# Minibinder design against a Streptomyces 4'-phosphopantetheinyl transferase superfamily protein

The target is a 4'-phosphopantetheinyl transferase superfamily protein from Streptomyces.

Target sequence: MTGAPLAVPVEVPGPDAPWERVLEDMARSGTAVAHARWTGWLPRDLDSPRLRASLGPHDWRRHGAMTNPAARARFVATRLLTRYAAAAVLRVSPEEVDLAYRPGGRPYLRGCDQVEVALTHTGDVAAVALSRRGRIGVDMEPLVRRMSYEGLRRLLCTSAERDTIGAMPEPERSDALLRLWTLKEAYTKAMGQGMRMGFTGFGFDQRSGDLVSRDGTPLSPGEWSFAAYPIQGTHLLSVAGHTAGWETSSDTAAGSMLDSGFLDEVTRALLEVIE

Starting minibinder sequence: GMTKAEKVKAVRDQLGLLLYDLRQEHIIMVDDNKGDWSDAEVQESYDFYLAKAAAMRFIADSIIEKIENS

Structure prediction before any mutation:
Amino acid sequence: MTGAPLAVPVEVPGPDAPWERVLEDMARSGTAVAHARWTGWLPRDLDSPRLRASLGPHDWRRHGAMTNPAARARFVATRLLTRYAAAAVLRVSPEEVDLAYRPGGRPYLRGCDQVEVALTHTGDVAAVALSRRGRIGVDMEPLVRRMSYEGLRRLLCTSAERDTIGAMPEPERSDALLRLWTLKEAYTKAMGQGMRMGFTGFGFDQRSGDLVSRDGTPLSPGEWSFAAYPIQGTHLLSVAGHTAGWETSSDTAAGSMLDSGFLDEVTRALLEVIE
Amino acid sequence: GMTKAEKVKAVRDQLGLLLYDLRQEHIIMVDDNKGDWSDAEVQESYDFYLAKAAAMRFIADSIIEKIENS
């Protein structure tokens, strides 16, 4: 059994776009998800005093220290999207948002413990989730990403998931793995990336979508909501939201902090220069 | 196309840029947050940095080994 439904993602393509649908979702369900092609969030002038005010001191210093121009542009755009979304929900200006970071780099709203924020970006798309009802996590991958069952089954799947997904024909098997991957990433991000069990220590029932233990019994029934959405026509966005208040595990260790999304990003960056 | 030697150099140069950016991120993160973080949280941030750096080096070494054995 899953918790209360999560809000359907809303496209907010740039800073002049309205926030009304996001605010309606927050009022109705306590969660909201905004997404965009992040180029729509790029300012014209990356050195202006207005940008400095909008990013705040930490993100301004980071922007100034980045050596890769494309990564720098993406960083600016995604932080503006995040600040504007938070500002809308909090009914303040973006300059009043104090965006800070946990030791592992996950953003949070300093001075505001009643709203959780999560950010993900892959390629040219970014998404931000906000929650007044507990922890929230997001993860996103291109819909066309091919997932190797043989390469991932022992890392990603419980035995029950291998039984169900392994029996699927391609391309359905690859699609199921992509959904499973992004859901597990979203969940572990919401948990604070301190999973005591790896991705094979919990699972999702392929028919119901419910969070289950490795033996298939319901895990934390009613405490978590999950959804996966195609967005922008190009990406799968998975969202995990906690609904039982603010109590979550903080069991974080250095070894458990290296999620597969980070490893994939590094691999892609290194291979890019020889292709 | 690139020679094996050129590919190895390109991977090592890119690794250097990734490690540099990671180090700058870590320095800024600690400087900005250490007033709010406990000593344990400062150590946790450093452990994240070390783990990420080690992973970057391992992946780069694996790619280089594959280039050299191709």

Every structure and every effect on binding described here is computed rather than measured in an experiment.

## Helix 1 along the target's His58 to Thr67 stretch

The first variant changes the binder's glutamate 25 to alanine. In the starting design, this helix 1 glutamate lies against the target's Arg62 and forms a salt bridge with it. The substitution is predicted to stabilize the complex greatly, and the variant becomes the incumbent. Ala25 still touches Arg62, without the charge pairing. A small, helix-favoring side chain may fit here better than a long one whose salt bridge must compete with water.

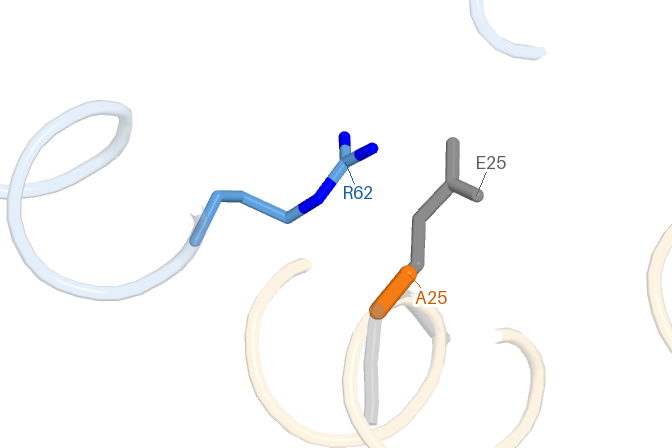
Glutamate 25 to alanine beside Arg62, with the old side chain in gray, the new one in orange and the target in blue. Only one of the repeated predictions is pictured each time, with dashes for its possible hydrogen bonds; the description keeps to bonds found in a majority of the models.

Next comes aspartate 21 to tryptophan. Asp21 touches the target's Met66 and Thr67 and hydrogen bonds to Thr67, including its backbone. A large destabilization is predicted, and no reliable binding arrangement emerges. The bulky indole probably cannot replace a compact hydrogen bond acceptor against this loop.

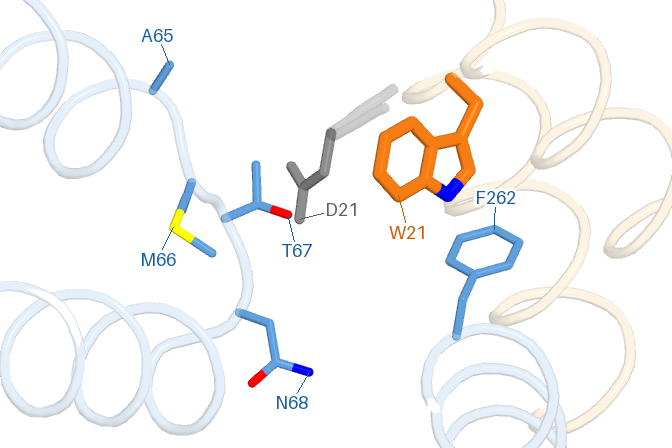
Aspartate 21 to tryptophan, overlaid on the earlier pose, near the target's Met66, Thr67 and Asn68.

Isoleucine 28 to tryptophan alters a residue nestled against the target's His58, Arg61 and Arg62. This is predicted to destabilize the complex severely. Trp28 only grazes Arg61, and the binder's Tyr20 and Asp21 lose some of their hold on the Thr67 loop. The ring seems too large for the site and may displace the helix.

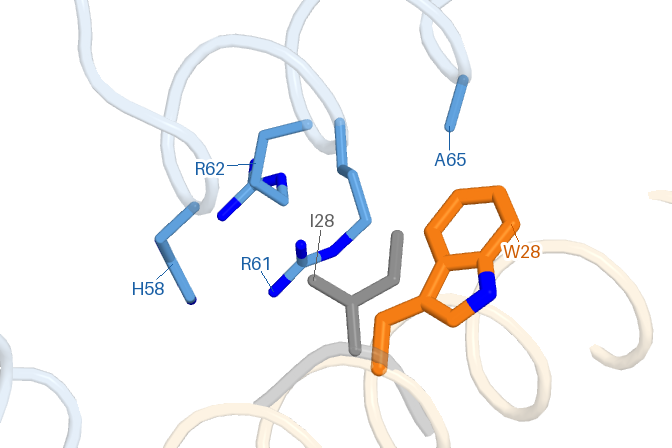
Isoleucine 28 to tryptophan among the target's His58, Arg61, Arg62 and Ala65.

One variant combines isoleucine 28 to glutamine, glutamate 41 to threonine and alanine 55 to tyrosine. Besides Ile28, it alters two helix 2 residues: Glu41 rests on the target's Pro103, and Ala55 skims its Leu258, Phe262 and Leu263. The predicted complex is far less stable. The binder's placement becomes uncertain, and although added polarity at 28 or crowding at 55 could be responsible, the three effects cannot be separated.

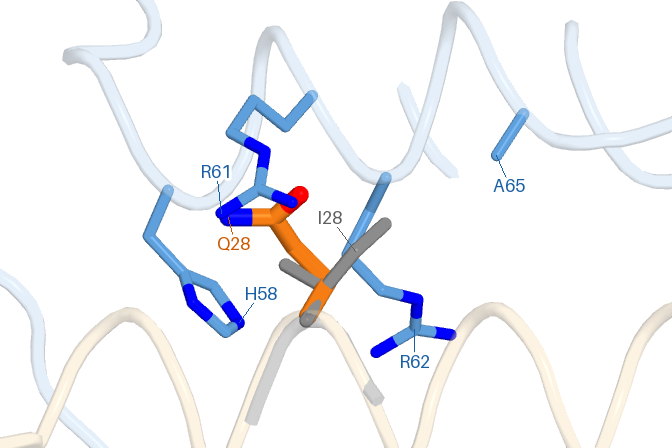
Isoleucine 28 to glutamine, overlaid on the earlier pose, near the target's His58, Arg61 and Arg62.

## Helix 2 and the target's C-terminal region

The binder's Met56 lies across the target's Phe262 and Val266. Changing methionine 56 to arginine is predicted to destabilize the complex sharply. The variant has no dependable docked structure, plausibly because a charged group is costly to bury against these hydrophobic residues.

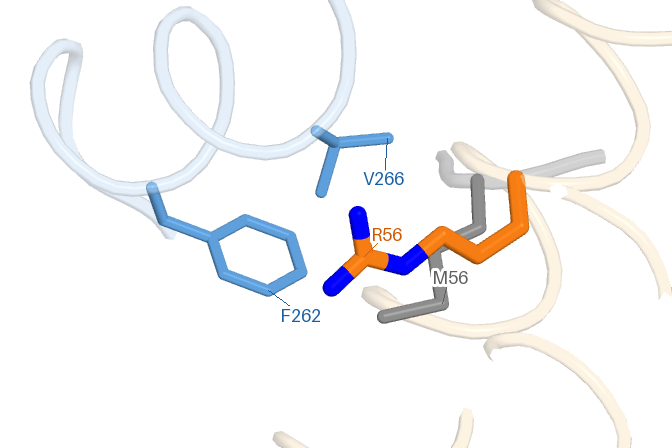
Methionine 56 to arginine, overlaid on the earlier pose, beside the target's Phe262 and Val266.

Isoleucine 59 to valine shortens a side chain that meets the target's Leu263, Val266, Thr267 and Leu270. The prediction is a plainly less stable complex. Val59 no longer reaches Leu263 but keeps the other contacts, which suggests that isoleucine's extra carbon fills useful space.

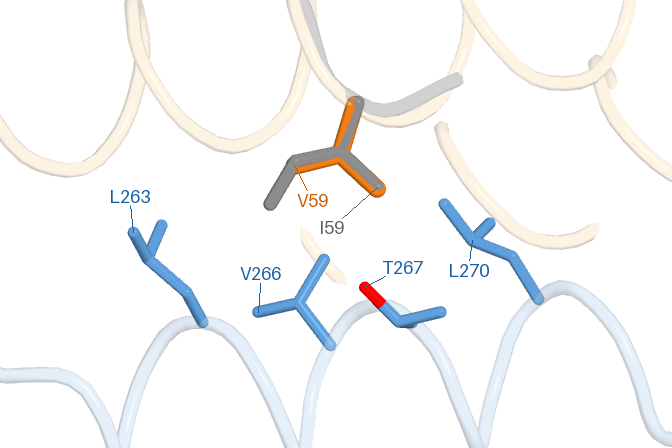
Isoleucine 59 to valine against the target's Leu263, Val266, Thr267 and Leu270.

Alanine 51 to tyrosine enlarges a residue that only brushes the target's Met257 and Leu258. Predicted stability is essentially unchanged, so the incumbent stays. Tyr51 makes only a glancing contact with Leu258, and the binder's Phe48 loses contact with the target's Pro103. There appears to be room for the ring but little for it to grip.

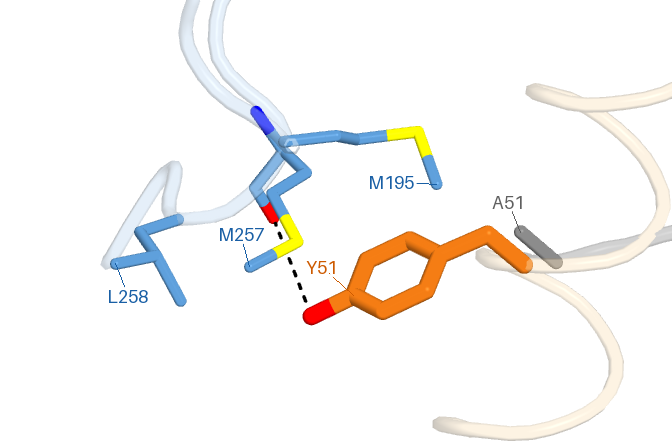
Alanine 51 to tyrosine near the target's Met195, Met257 and Leu258.

## Both ends of helix 1 and the connecting loop

Methionine 29 to leucine changes the helix 1 residue that leans on the target's Tyr101. It is predicted to stabilize the complex clearly, making this variant the incumbent. Leu29 keeps the Tyr101 contact, while the binder's Asp32 switches its salt bridge from the target's Arg61 to Arg110, and Phe48 reaches the target's Asp251. Leucine may offer similar hydrophobic contact with less flexibility to lose on binding.

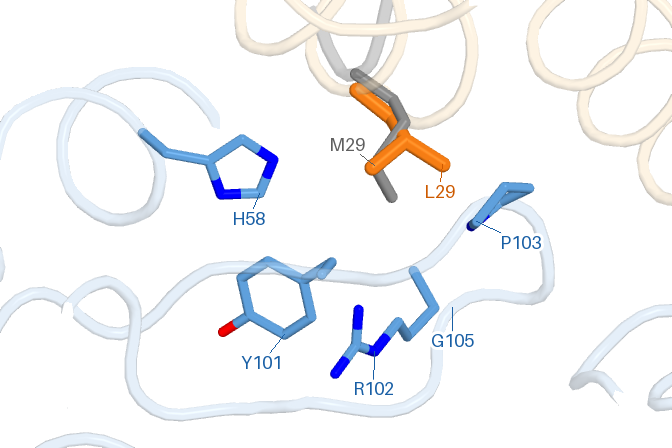
Methionine 29 to leucine near the target's His58, Tyr101, Arg102 and Pro103.

Near the start of helix 1, Lys7 touches the target's Ile274. Changing lysine 7 to glutamate has no appreciable predicted effect, and the incumbent is kept. Glu7 also touches Ile274, so this contact probably uses the side chain's carbon stem regardless of charge.

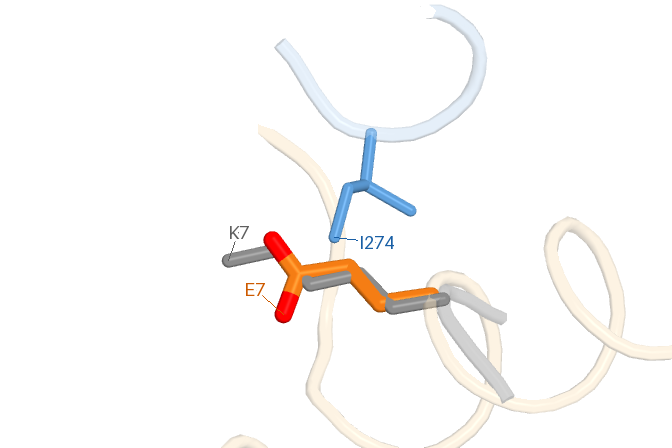
Lysine 7 to glutamate beside the target's Ile274.

Leucine 29 to tyrosine puts an aromatic ring in place of the leucine that meets the target's Tyr101. The complex is predicted to be strongly destabilized. Tyr29 hydrogen bonds to the backbone of the target's Arg102 and Gly105, but the Tyr101 contact disappears. Binder Ala25 also leaves Arg62, and contacts with Thr67 thin out. The new bonds apparently come at the price of unseating helix 1.

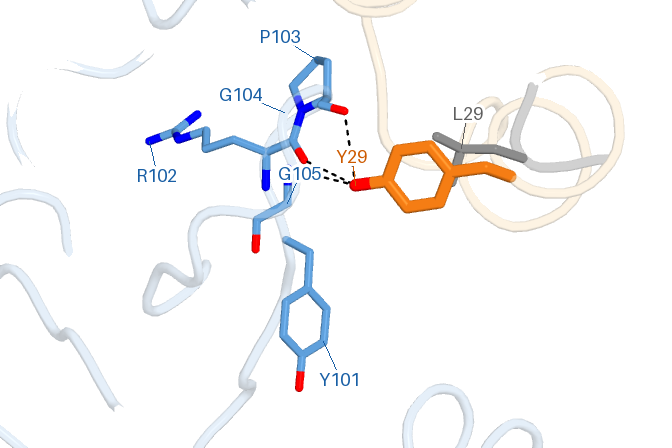
Leucine 29 to tyrosine beside the target's Tyr101 to Gly105, with the old binder overlaid on the new pose.

Isoleucine 28 to methionine revisits the binder's contact with His58, Arg61 and Arg62. A large loss of stability is predicted. Met28 touches the target's Arg61 and Ala65 but leaves His58 and Arg62, and the binder's Asp31 loses its salt bridge to Arg61. Hydrophobicity alone seems insufficient, and isoleucine's branched shape probably matters.

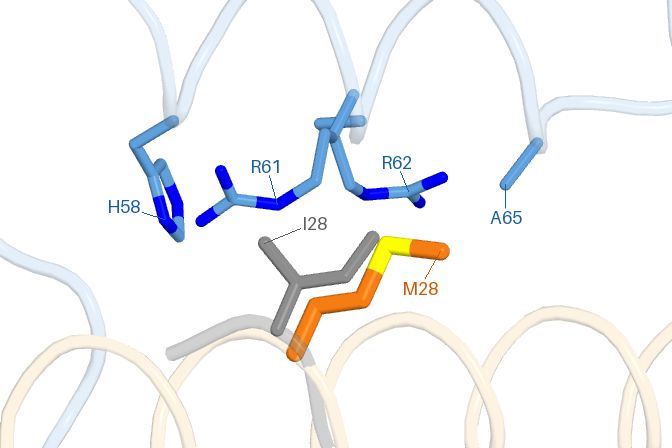
Isoleucine 28 to methionine among the target's His58, Arg61, Arg62 and Ala65.

In the loop between the binder's helices, Trp37 covers the target's Arg102 and Pro103. Changing tryptophan 37 to leucine is predicted to destabilize the complex heavily. The modelled binder shifts, with Leu37 meeting the target's Met195 and helix 1 leaving Thr67 for the target's Gly151, Leu155 and Trp181. The broad indole likely anchors the original arrangement.

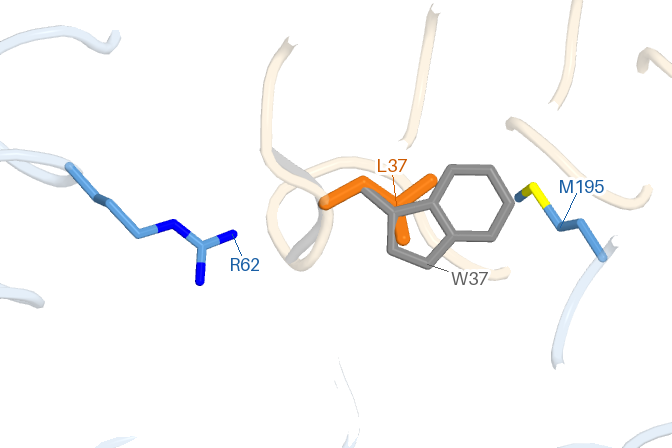
Tryptophan 37 to leucine, with the old binder overlaid on the new pose and the target's Arg62 and Met195 drawn.

Isoleucine 28 to asparagine places a short polar group where isoleucine meets the target's His58, Arg61 and Arg62. The predicted complex is much less stable. Asn28 makes no lasting contact with the target, and the binder's Asp21 loses its hydrogen bonds to Thr67. Together with the tryptophan and methionine variants, this suggests that the site needs a compact, branched hydrophobe.

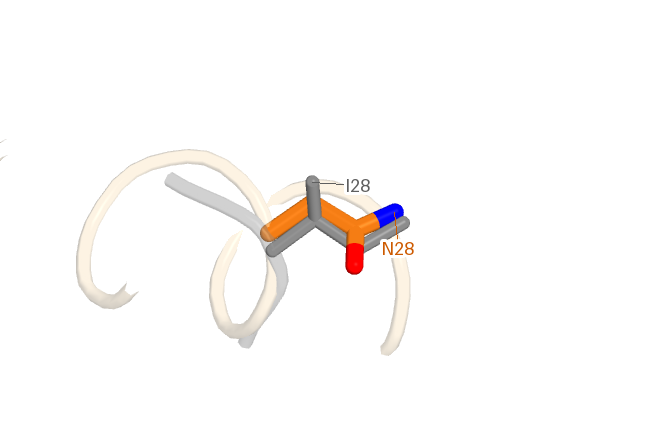
Isoleucine 28 to asparagine, with the old binder overlaid on the new pose and no target residue close enough to draw.

## Around the target's Pro103 loop

Another variant combines leucine 29 to aspartate, phenylalanine 48 to isoleucine and alanine 60 to valine. In the incumbent, Leu29 meets the target's Tyr101, Phe48 spans its Pro103, Gly104 and Asp251 to Ala253, and Ala60 just reaches its Leu270. Together the substitutions are predicted to destabilize the complex greatly. Asp29 trades Tyr101 for a hydrogen bond to His58 and a salt bridge to Arg62, and Ile48 touches only Gly104 and Met257. Val60 settles against Leu270, while the binder's Ile59 loses the target's Leu263 and Thr267. Lost hydrophobic contact may outweigh the polar gains, but no single substitution can be blamed.

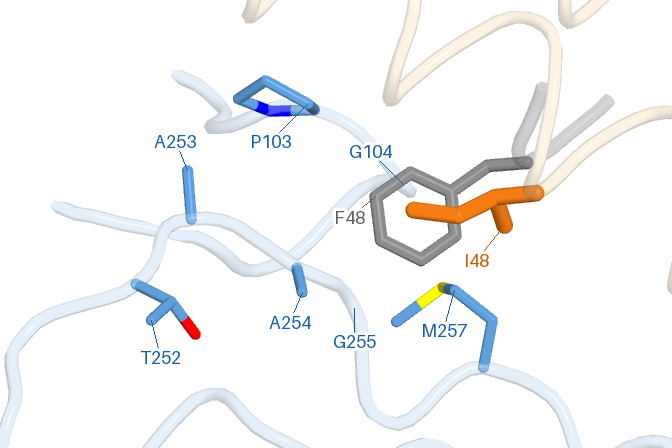
Phenylalanine 48 to isoleucine near the target's Pro103, Gly104, Thr252, Ala253 and Met257.

Phenylalanine 48 to tyrosine adds a hydroxyl to the ring lying between the target's Pro103 and Asp251 loops. The prediction shows little change, and the incumbent stands. Tyr48 retains Pro103, Gly104 and Ala253 while giving up Asp251 and Thr252, so either ring seems to supply the contact that matters.

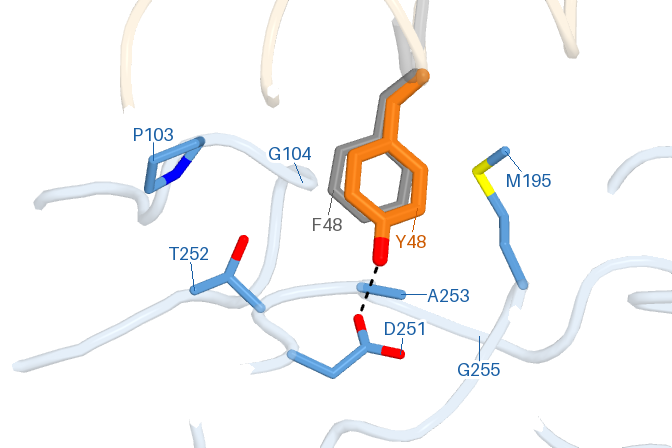
Phenylalanine 48 to tyrosine near the target's Pro103, Gly104, Asp251, Thr252 and Ala253.

Serine 45 to valine enlarges a helix 2 residue directly against the target's Pro103. A steep drop in stability is predicted. Val45 still touches the proline, but the binder's Glu44 and Phe48 no longer do. The branched side chain may act as a wedge that holds the helix away.

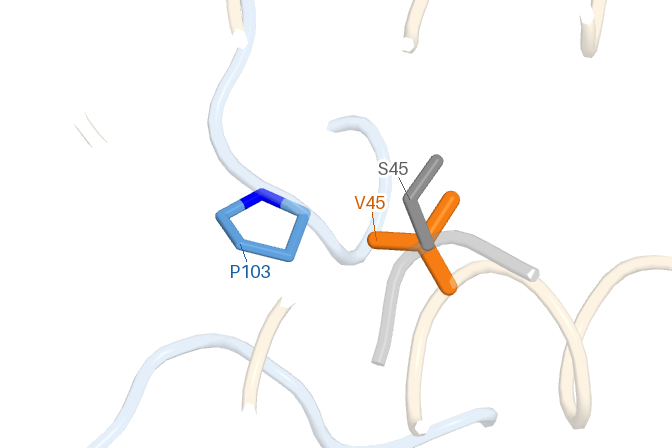
Serine 45 to valine against the target's Pro103.

Aspartate 36 to lysine, glutamate 41 to aspartate and serine 45 to alanine come together in one variant. Asp36, in the binder's loop, has no persistent target contact in the incumbent, while Glu41 and Ser45 both touch the target's Pro103. The combination is predicted to stabilize the complex clearly and becomes the incumbent. Asp41 and Ala45 both remain on Pro103, and Lys36 lies against the target's Arg110 despite their like charges. Alanine may suit the tight space at 45, but the contacts do not clearly explain the gain, and no substitution is tested alone.

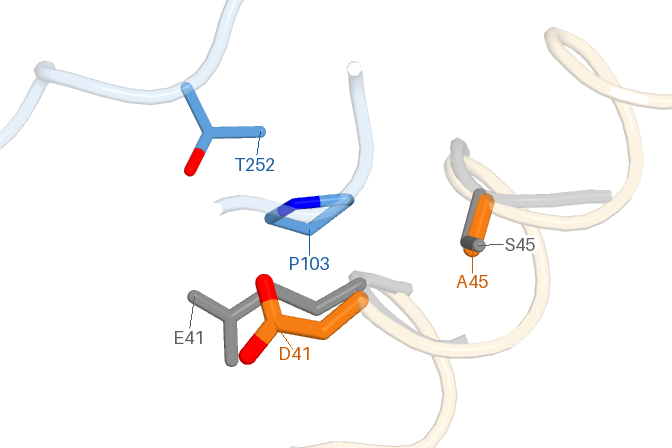
Serine 45 to alanine and glutamate 41 to aspartate near the target's Pro103 and Thr252.

## What the target wants from a binder

The best design overall is this last incumbent, which carries Ala25, Leu29, Lys36, Asp41 and Ala45. Its interface is modelled with confidence, and its complex is predicted to be far more stable than the starting one.

Final sequence: GMTKAEKVKAVRDQLGLLLYDLRQAHIILVDDNKGKWSDADVQEAYDFYLAKAAAMRFIADSIIEKIENS

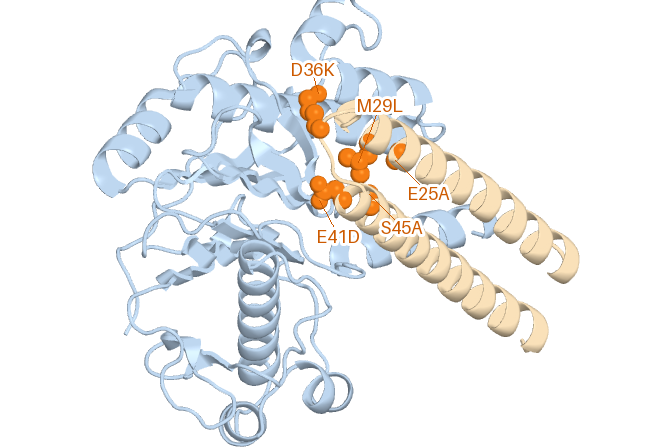
The final complex, with the target in pale blue, the binder in pale orange and side chains that differ from the start as orange spheres.

On helix 1, the predictions favor Asp21 hydrogen bonding to the target's Thr67, a small alanine at 25 beside Arg62, and leucine at 29 against Tyr101. Binder position 28, against the target's His58, Arg61 and Arg62, is especially selective, and nothing tried there matches isoleucine.

Around the target's Pro103, they favor the binder's Trp37, a small residue at 45 and either phenylalanine or tyrosine at 48. Lys36, Asp41 and Ala45 are supported only as a set.

Against the target's C-terminal helix, the predictions favor hydrophobic side chains that fill the space, notably the binder's Met56 and Ile59. Its Gln14, Leu18, Ile63 and Ile67 also meet this helix but are untested. Binder positions 7 and 51 tolerate the substitutions tried without benefit.

The predictions argue against bulky rings at binder positions 21, 28 and 29, valine at 45 or 59, a positive charge at 56, and replacing Trp37 with leucine. On this target, close shape fit appears to count for more than an extra salt bridge or hydrogen bond.